An isoleucine on a helix of the target, an ArsR family transcriptional regulator, lay amid the surface covered by the starting nanobody. A computational model supplied all structures and binding changes here, and none was measured.

Target sequence: MNKEDVSGLAGLFSGSIAKILDFLLIHKGFDYSKTEIAENSGVGYKTLFDNWDKLKRYGLVKETRTIGRATLYTINQNSPIVKALKKSQHEIMFYDAEIVAQEQVEKGIVLEIKREEVQV

Starting nanobody, numbered sequentially rather than by an antibody scheme: EVQLLESGGGLVQPGGSLRLSCAASGRISDLSILAWFRQAPGKERELVSEIYRNGITDYADSVKGRFTISRDNSKNTLYLQMNSLKPEDTAVYYCNALLWEGGKNSSYWGQGTLVTVSS

Structure prediction before any mutation:
């Protein structure tokens, strides 16, 4: 898996919900405003707003606290749906990494020997 | 690109201990999640433990209370302390790093280190 390719849920699904979930799953234990979630997920705020009711309906996010006028949210770690999504995210990332490794083997044995001899 | 190199695997008797290390080529404090996976013969690769940038840890049920994940940012190294080892812990253990950049994530893997738990 390399830097230009999207992996995780967003690697399999092309929708904004996958991007939002990837961000929240990766940053488990932090809470964010909706604006921050949109910015860090790489979606527009309107897109986040349009999808927020679905995230709430399935219990994927939970409110943690309010700071000033901003309500903060985090991934709902106790949700069985969230646990399944996390496992799927990891499996997709692993699968994508295996594809990259196989392509490197097919390109040449010399690259494999150098990696074994000079690994940091 | 982040390069990862595992070490510390070997042969150990049941009930024994090992500590795995994973040296990183980049600053591990910049990585979003660091993790250990394992793959036993004939089985799928599974998550063993992970540590988030904020220090939160998580463990597979099968290793809770026996394994401890930790990191040392000054040495740029991730660790897995494995105590009370069982034959079912026999596997190749892989280091994994996740980097979140600009709304995207990238995953990097080490080549693995073999742990054998056997009499």

That isoleucine, Ile26, was contacted by all three CDR loops. CDR2 also reached the target's Lys28–Phe30 loop, while framework residues met the helix carrying target His90 and Phe94. Every change below was made in the nanobody, on the running best.

## Design 1

The change p.Ser107Trp replaced a CDR3 serine that grazed target Met1. Predicted binding was essentially unchanged. The tryptophan reached target Ser7, but binder Tyr52 lost its hydrogen bond to target Lys86, perhaps offsetting any gain.

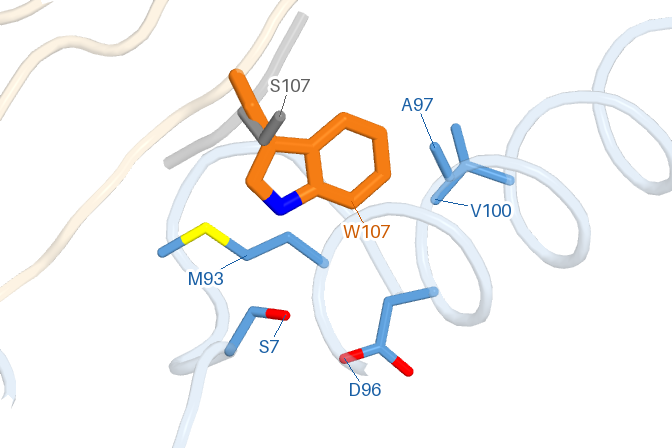
The change p.Ser107Trp near target Ser7 and Met93, with the old side chain gray, the new one orange and target residues blue. In every panel, a dashed line is a polar contact in that particular model; the description keeps to bonds found in a majority of the models.

## Design 2

In CDR2, p.Asn54Ser shortened a residue resting against target Phe30. This was expected to enhance affinity greatly, and it became the running best. Serine kept Phe30, added target Gly29 and hydrogen-bonded to the target's Lys28 backbone, suggesting that a small side chain let the loops fit closer. Binder Ser32 also gained a hydrogen bond to target His27, while binder Tyr52 lost its bond to target Lys86.

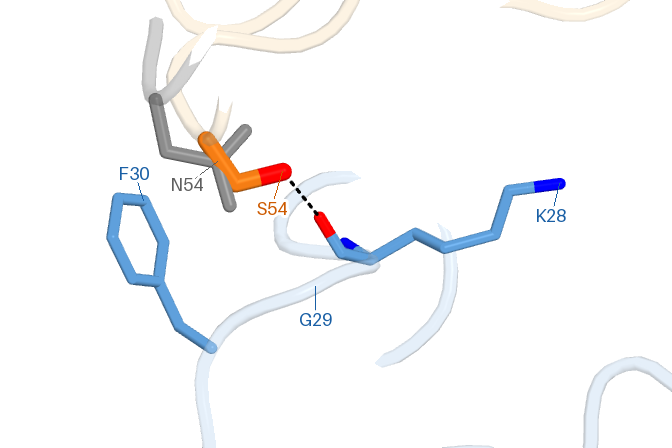
The change p.Asn54Ser beside target Lys28, Gly29 and Phe30.

## Design 3

Here p.Ser32Lys, p.Tyr52Ser and p.Leu98Ile altered each CDR. Ser32 had bonded to target His27, Tyr52 had covered target Ile26 and Lys28, and Leu98 had touched target Ile26 and Met93. Predicted binding was sharply reduced. No reliable pose emerged, and the changes' effects could not be separated.

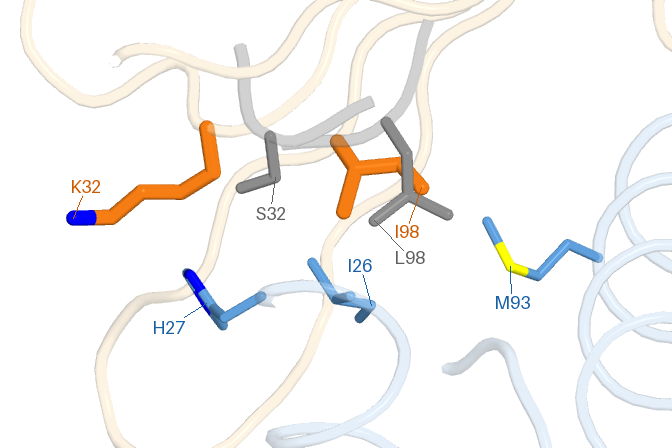
The changes p.Leu98Ile and p.Ser32Lys near target Ile26, His27 and Met93.

## Design 4

With p.Ser107Val, a branched hydrophobic residue replaced a serine now brushing target Met93. Predicted binding stayed about the same. Valine sat more fully against that methionine, apparently too small a gain to matter.

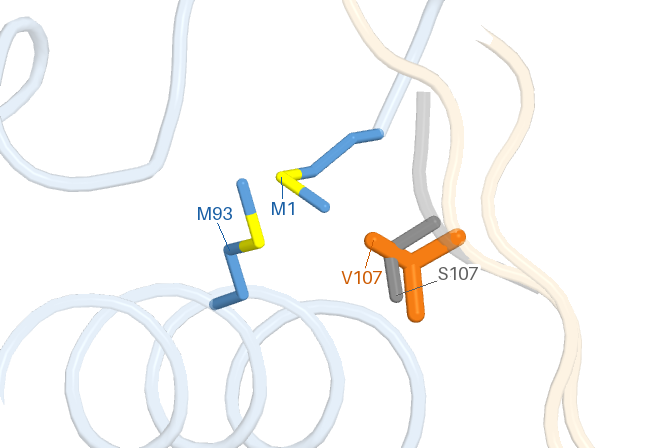
The change p.Ser107Val with target Met1 and Met93.

## Design 5

This design combined p.Ser54Gln, p.Leu98Trp and p.Ser107Leu. Ser54 had gripped the target's Lys28–Phe30 loop, Leu98 had met target Ile26 and Met93, and Ser107 had skimmed that methionine. The combination was expected to reduce affinity substantially. Trp98 traded target Ile26 for Ser7, and Leu107 reached target Lys3, Ala97 and Val100. Gln54 kept only target Phe30, so the lost backbone bond may have contributed.

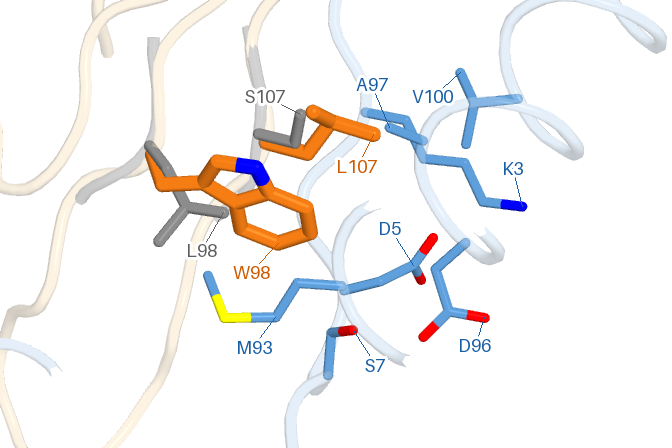
The changes p.Ser107Leu and p.Leu98Trp near target Lys3, Ser7, Met93 and Ala97, with the old binder laid onto the new pose.

## Design 6

The change p.Tyr52Arg put a positive charge where a CDR2 ring had covered target Ile26 and Lys28. Predicted binding was reduced. The nanobody docked differently, with arginine contacting target Asp31 and Tyr32 and forming a salt bridge to target Glu36. A cation probably suited the original hydrophobic and basic patch poorly.

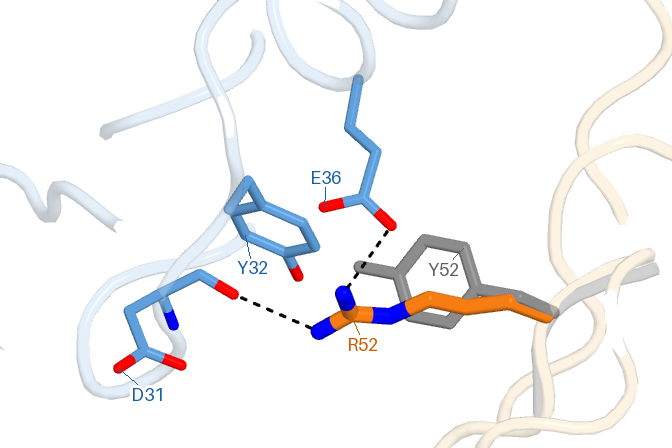
The change p.Tyr52Arg with target Asp31, Tyr32 and Glu36, the old binder laid onto the new pose.

## Design 7

Next came p.Ser32Arg, p.Tyr52Thr and p.Arg53Gly, at residues touching target His27, Ile26 and Lys28, and Phe30, respectively. Predicted binding was greatly reduced, and the model could not place the nanobody with confidence. Losing the tyrosine ring was one possible cause among several.

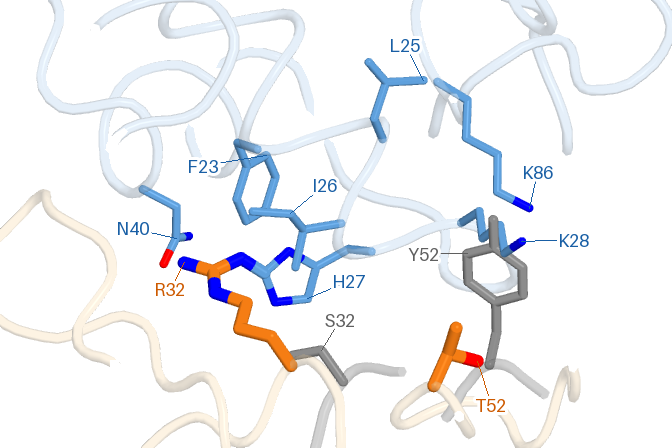
The changes p.Tyr52Thr and p.Ser32Arg near target Ile26, His27 and Lys28.

## Design 8

In CDR1, p.Ile33Trp enlarged a residue lying against target Ile26. This left predicted binding roughly unchanged. Tryptophan met target His90 instead, and binder Asp58 lost its salt bridge to target Lys28, an apparently even trade.

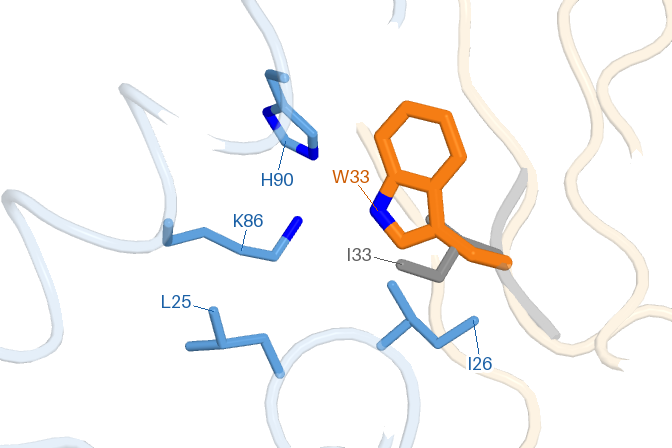
The change p.Ile33Trp with target Ile26 and His90.

## Design 9

The change p.Tyr52His offered a smaller, more polar ring to target Ile26 and Lys28. It was expected to reduce affinity. Histidine kept Lys28 but exchanged packing against Ile26 for a hydrogen bond to its backbone. Together with the arginine result, this suggested that tyrosine's broad nonpolar face mattered.

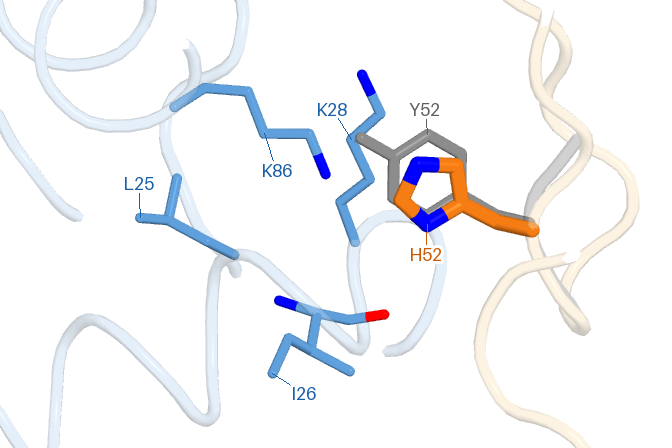
The change p.Tyr52His beside target Ile26 and Lys28.

## Design 10

Here p.Ser32His and p.Ser54Met replaced the serines bonded to target His27 and Lys28, while p.Asn105Lys replaced a CDR3 residue touching target Ile26 and bonded to the target's Ser7 backbone. Predicted binding was heavily reduced, with no dependable pose. All the replacements were larger, so crowding was plausible.

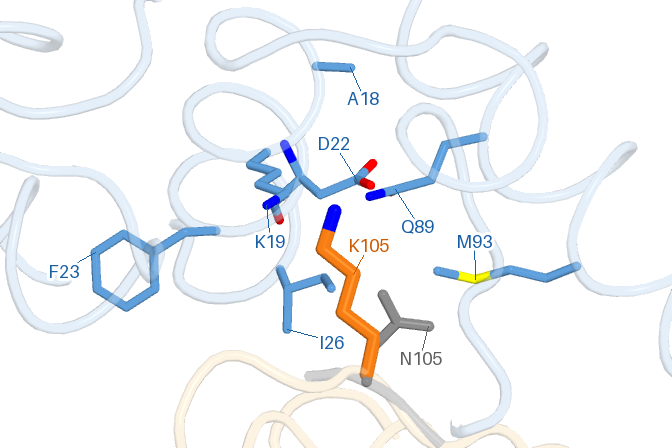
The change p.Asn105Lys near target Asp22, Ile26 and Met93, with the variant laid onto the earlier pose.

## Design 11

With p.Leu98Asn, a polar amide replaced the CDR3 leucine between target Ile26 and Met93. Predicted binding was about unchanged. Asparagine merely brushed Met93, implying that the leucine's packing had contributed little.

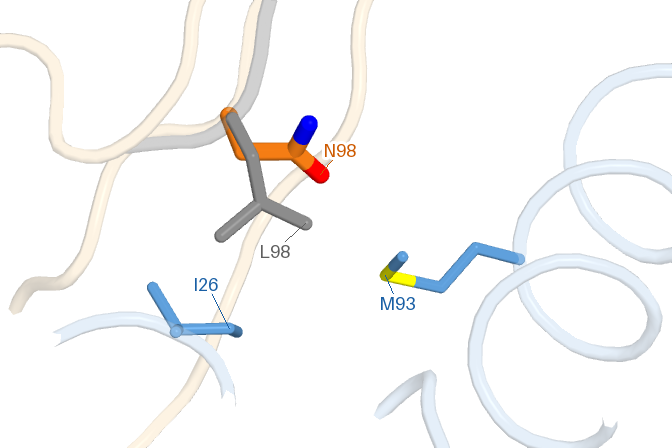
The change p.Leu98Asn with target Ile26 and Met93.

## Design 12

The change p.Trp100Leu shrank a CDR3 residue spanning target Asp22, Phe23, Ile26, His27 and Asn40 and bonded to the last one's backbone. A large reduction in affinity was expected. Leucine lost Asp22 and Asn40, and binder Ser32 lost its bond to target His27. Polar contacts gained with target Lys86 and Glu98 did not compensate, probably because leucine could not cover the indole's wide footprint.

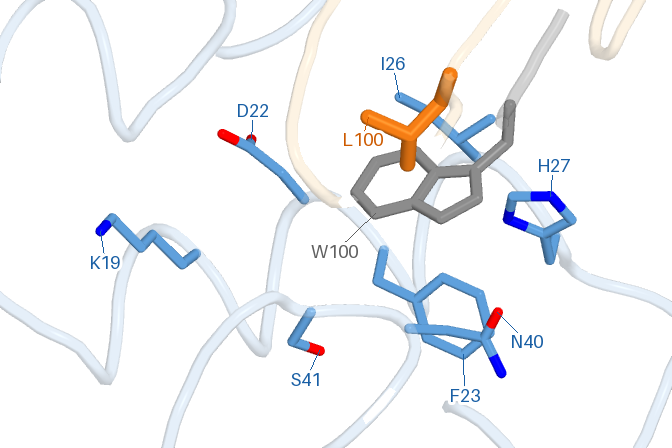
The change p.Trp100Leu among target Asp22, Phe23, Ile26, His27 and Asn40.

## Design 13

In CDR2, p.Tyr52Trp, p.Ile56Leu and p.Asp58Ala came together. Tyr52 had touched target Ile26 and Lys28, Ile56 had touched target Lys28 and Gly29, and Asp58 had paired with that lysine's charge. Predicted binding was strongly reduced, and the pose was uncertain. Reshaping the lysine's surroundings all at once may have been too disruptive.

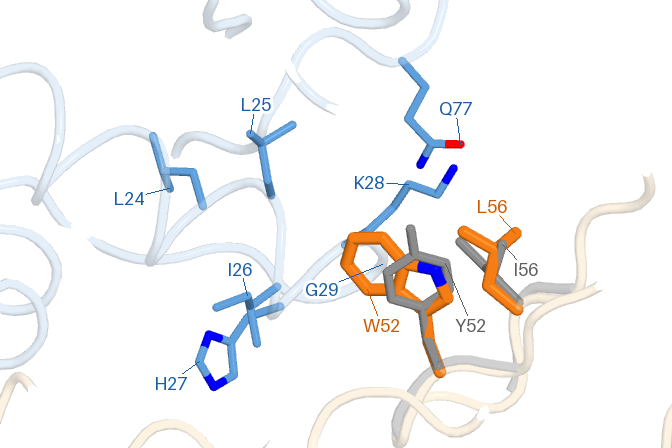
The changes p.Tyr52Trp and p.Ile56Leu near target Ile26, Lys28 and Gly29, with the variant laid onto the earlier pose.

## Design 14

The changes p.Ser32Thr, p.Ser54Val and p.Asn105Gln modestly enlarged residues hydrogen-bonded to target His27, Lys28 and Ser7, respectively. They were expected to reduce affinity severely. No trustworthy pose resulted; valine lacked Ser54's hydroxyl, but its effect was not isolated.

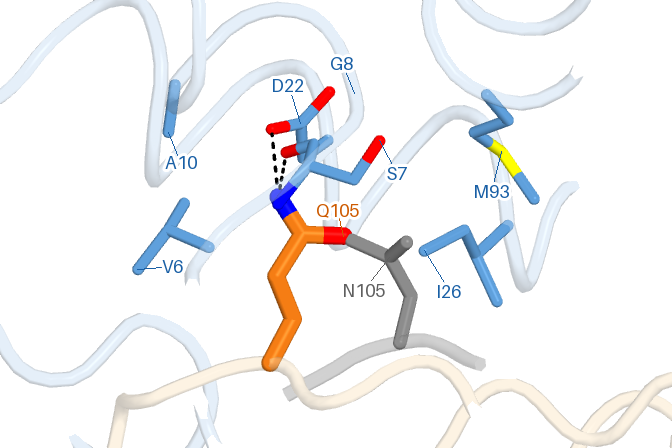
The change p.Asn105Gln near target Val6, Ser7 and Ile26.

## Design 15

This design joined p.Ser32Asn, p.Gly102Asn and p.Ser107Val. Ser32 had bonded to target His27, Gly102 had no steady contact, and Ser107 had grazed target Met93. Predicted binding was improved, and all three changes entered the running best.

Asn32 kept the bond and added target Ile26, while Asn102 remained free. Val107 touched target Val6 and formed a main-chain bond with target Lys3, and binder Asn105 bonded to the target's Val6 backbone. These gains seemingly outweighed binder Ile33 leaving target Ile26 and binder Trp100 losing its bond to target Asn40. Val107 alone had been neutral, and no single change could be credited.

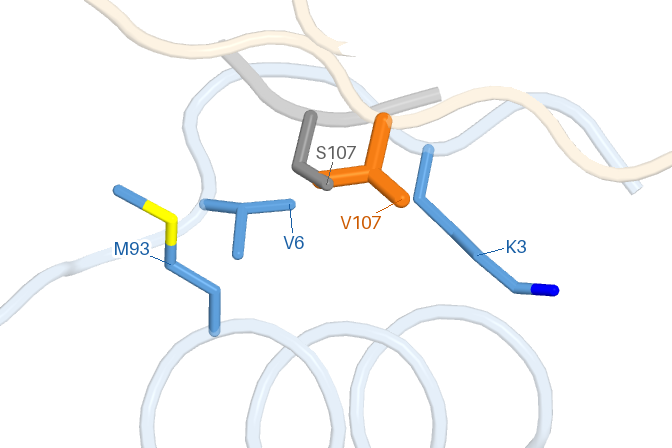
The change p.Ser107Val with target Lys3, Val6 and Met93.

## Design 16

Next were p.Ser54Tyr, p.Asp58Gln and p.Asn105Lys. Ser54 and Asp58 had held target Lys28 by backbone bond and salt bridge, while Asn105 had touched target Val6 and Met93. Predicted binding was drastically reduced, without a credible pose. Removing both polar links to the lysine was a possible cause.

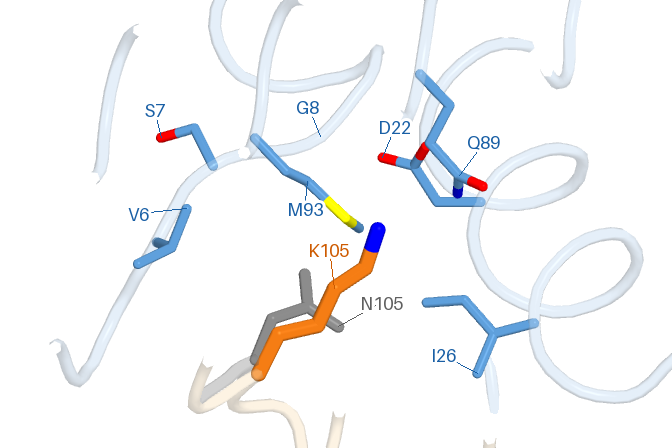
The change p.Asn105Lys near target Val6, Ile26 and Met93, with the variant laid onto the earlier pose.

## Design 17

Through p.Asn32Ser, p.Arg53Ser and p.Ile56Ser, serines replaced residues touching target Ile26 and His27, Phe30, and Lys28, respectively. This was expected to reduce affinity. The pose shifted, Ser32 made no bond to target His27, and binder Trp100 left target Phe23. Binder Glu50 and Asp58 gained salt bridges to target Lys86, apparently insufficient to offset the thinner packing.

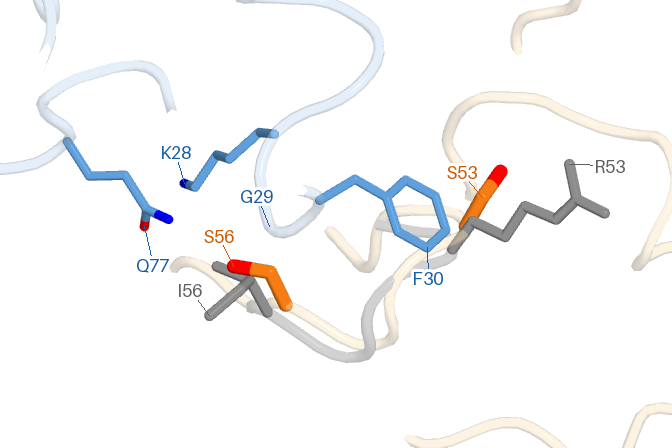
The changes p.Ile56Ser and p.Arg53Ser near target Lys28, Gly29 and Phe30.

## Design 18

In CDR3, p.Lys104Asn replaced a lysine lying against target Asp5. Predicted binding was reduced. Asparagine only skimmed target Val6, and binder Asn105 lost a bond to that valine's backbone. Lysine's reach or charge probably helped hold this acidic stretch.

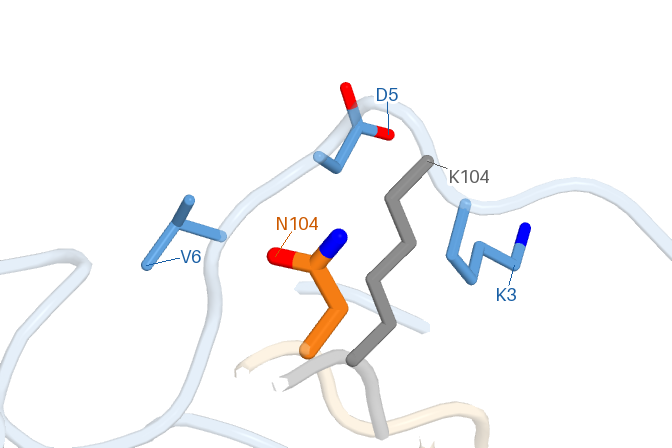
The change p.Lys104Asn near target Lys3, Asp5 and Val6.

## Design 19

The change p.Asn105Val replaced an amide that touched target Val6 and Met93 and bonded to the Val6 backbone. It was expected to enhance affinity and became the running best. Valine kept the main-chain bond and nestled against target Ile26 and Met93, likely a better match for those nonpolar neighbors. Binder Lys104 and Ser106 gained hydrogen bonds to target Ser7 and Asp5, and binder Ile33 regained target Ile26. Binder Leu98 left that isoleucine, and binder Glu50 lost its bond to target His90.

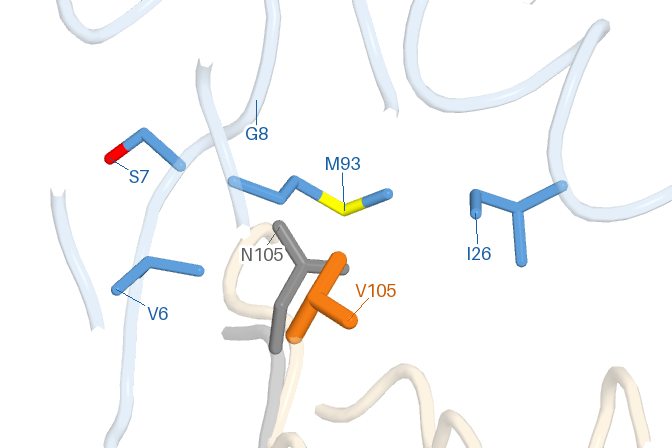
The change p.Asn105Val among target Val6, Ser7, Ile26 and Met93.

## What the predictions favored

Design 19 was the overall best, carrying p.Ser32Asn, p.Asn54Ser, p.Gly102Asn, p.Asn105Val and p.Ser107Val. Its interface was confidently modelled, and predicted binding was greatly improved over the start.

Final sequence: EVQLLESGGGLVQPGGSLRLSCAASGRISDLNILAWFRQAPGKERELVSEIYRSGITDYADSVKGRFTISRDNSKNTLYLQMNSLKPEDTAVYYCNALLWENGKVSVYWGQGTLVTVSS

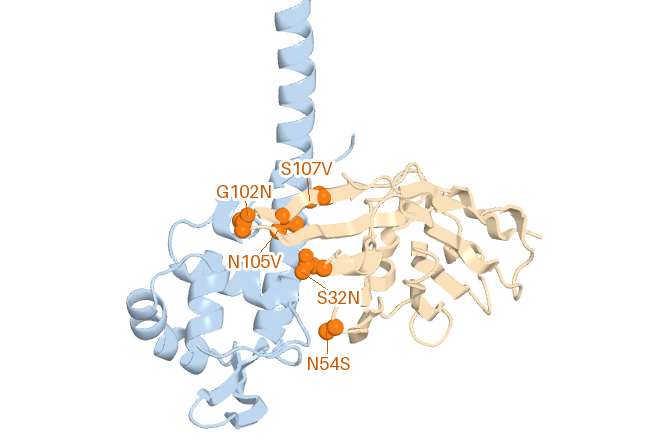
The final complex, with the target pale blue, the binder pale orange and side chains differing from the start as orange spheres.

The predictions favored surrounding target Ile26 with broad aromatic faces at binder Tyr52 and Trp100 and a compact hydrophobic residue at binder position 105. The target's Lys28–Phe30 loop was best served by a small hydrogen-bonding serine at binder position 54, and the target's Asp5–Ser7 stretch by binder Lys104 and a main-chain bond from Val105. Binder Asn32 bonded to target His27 and binder Asp58 paired with target Lys28, though neither was tested alone.

Binder positions 33, 98 and 107 each tolerated substitution. The predictions argued against shrinking binder Trp100, placing arginine or histidine at 52, or swapping Lys104 for asparagine. Every combination that replaced binder Ser54 with something larger also fared much worse, although that position's share was never isolated.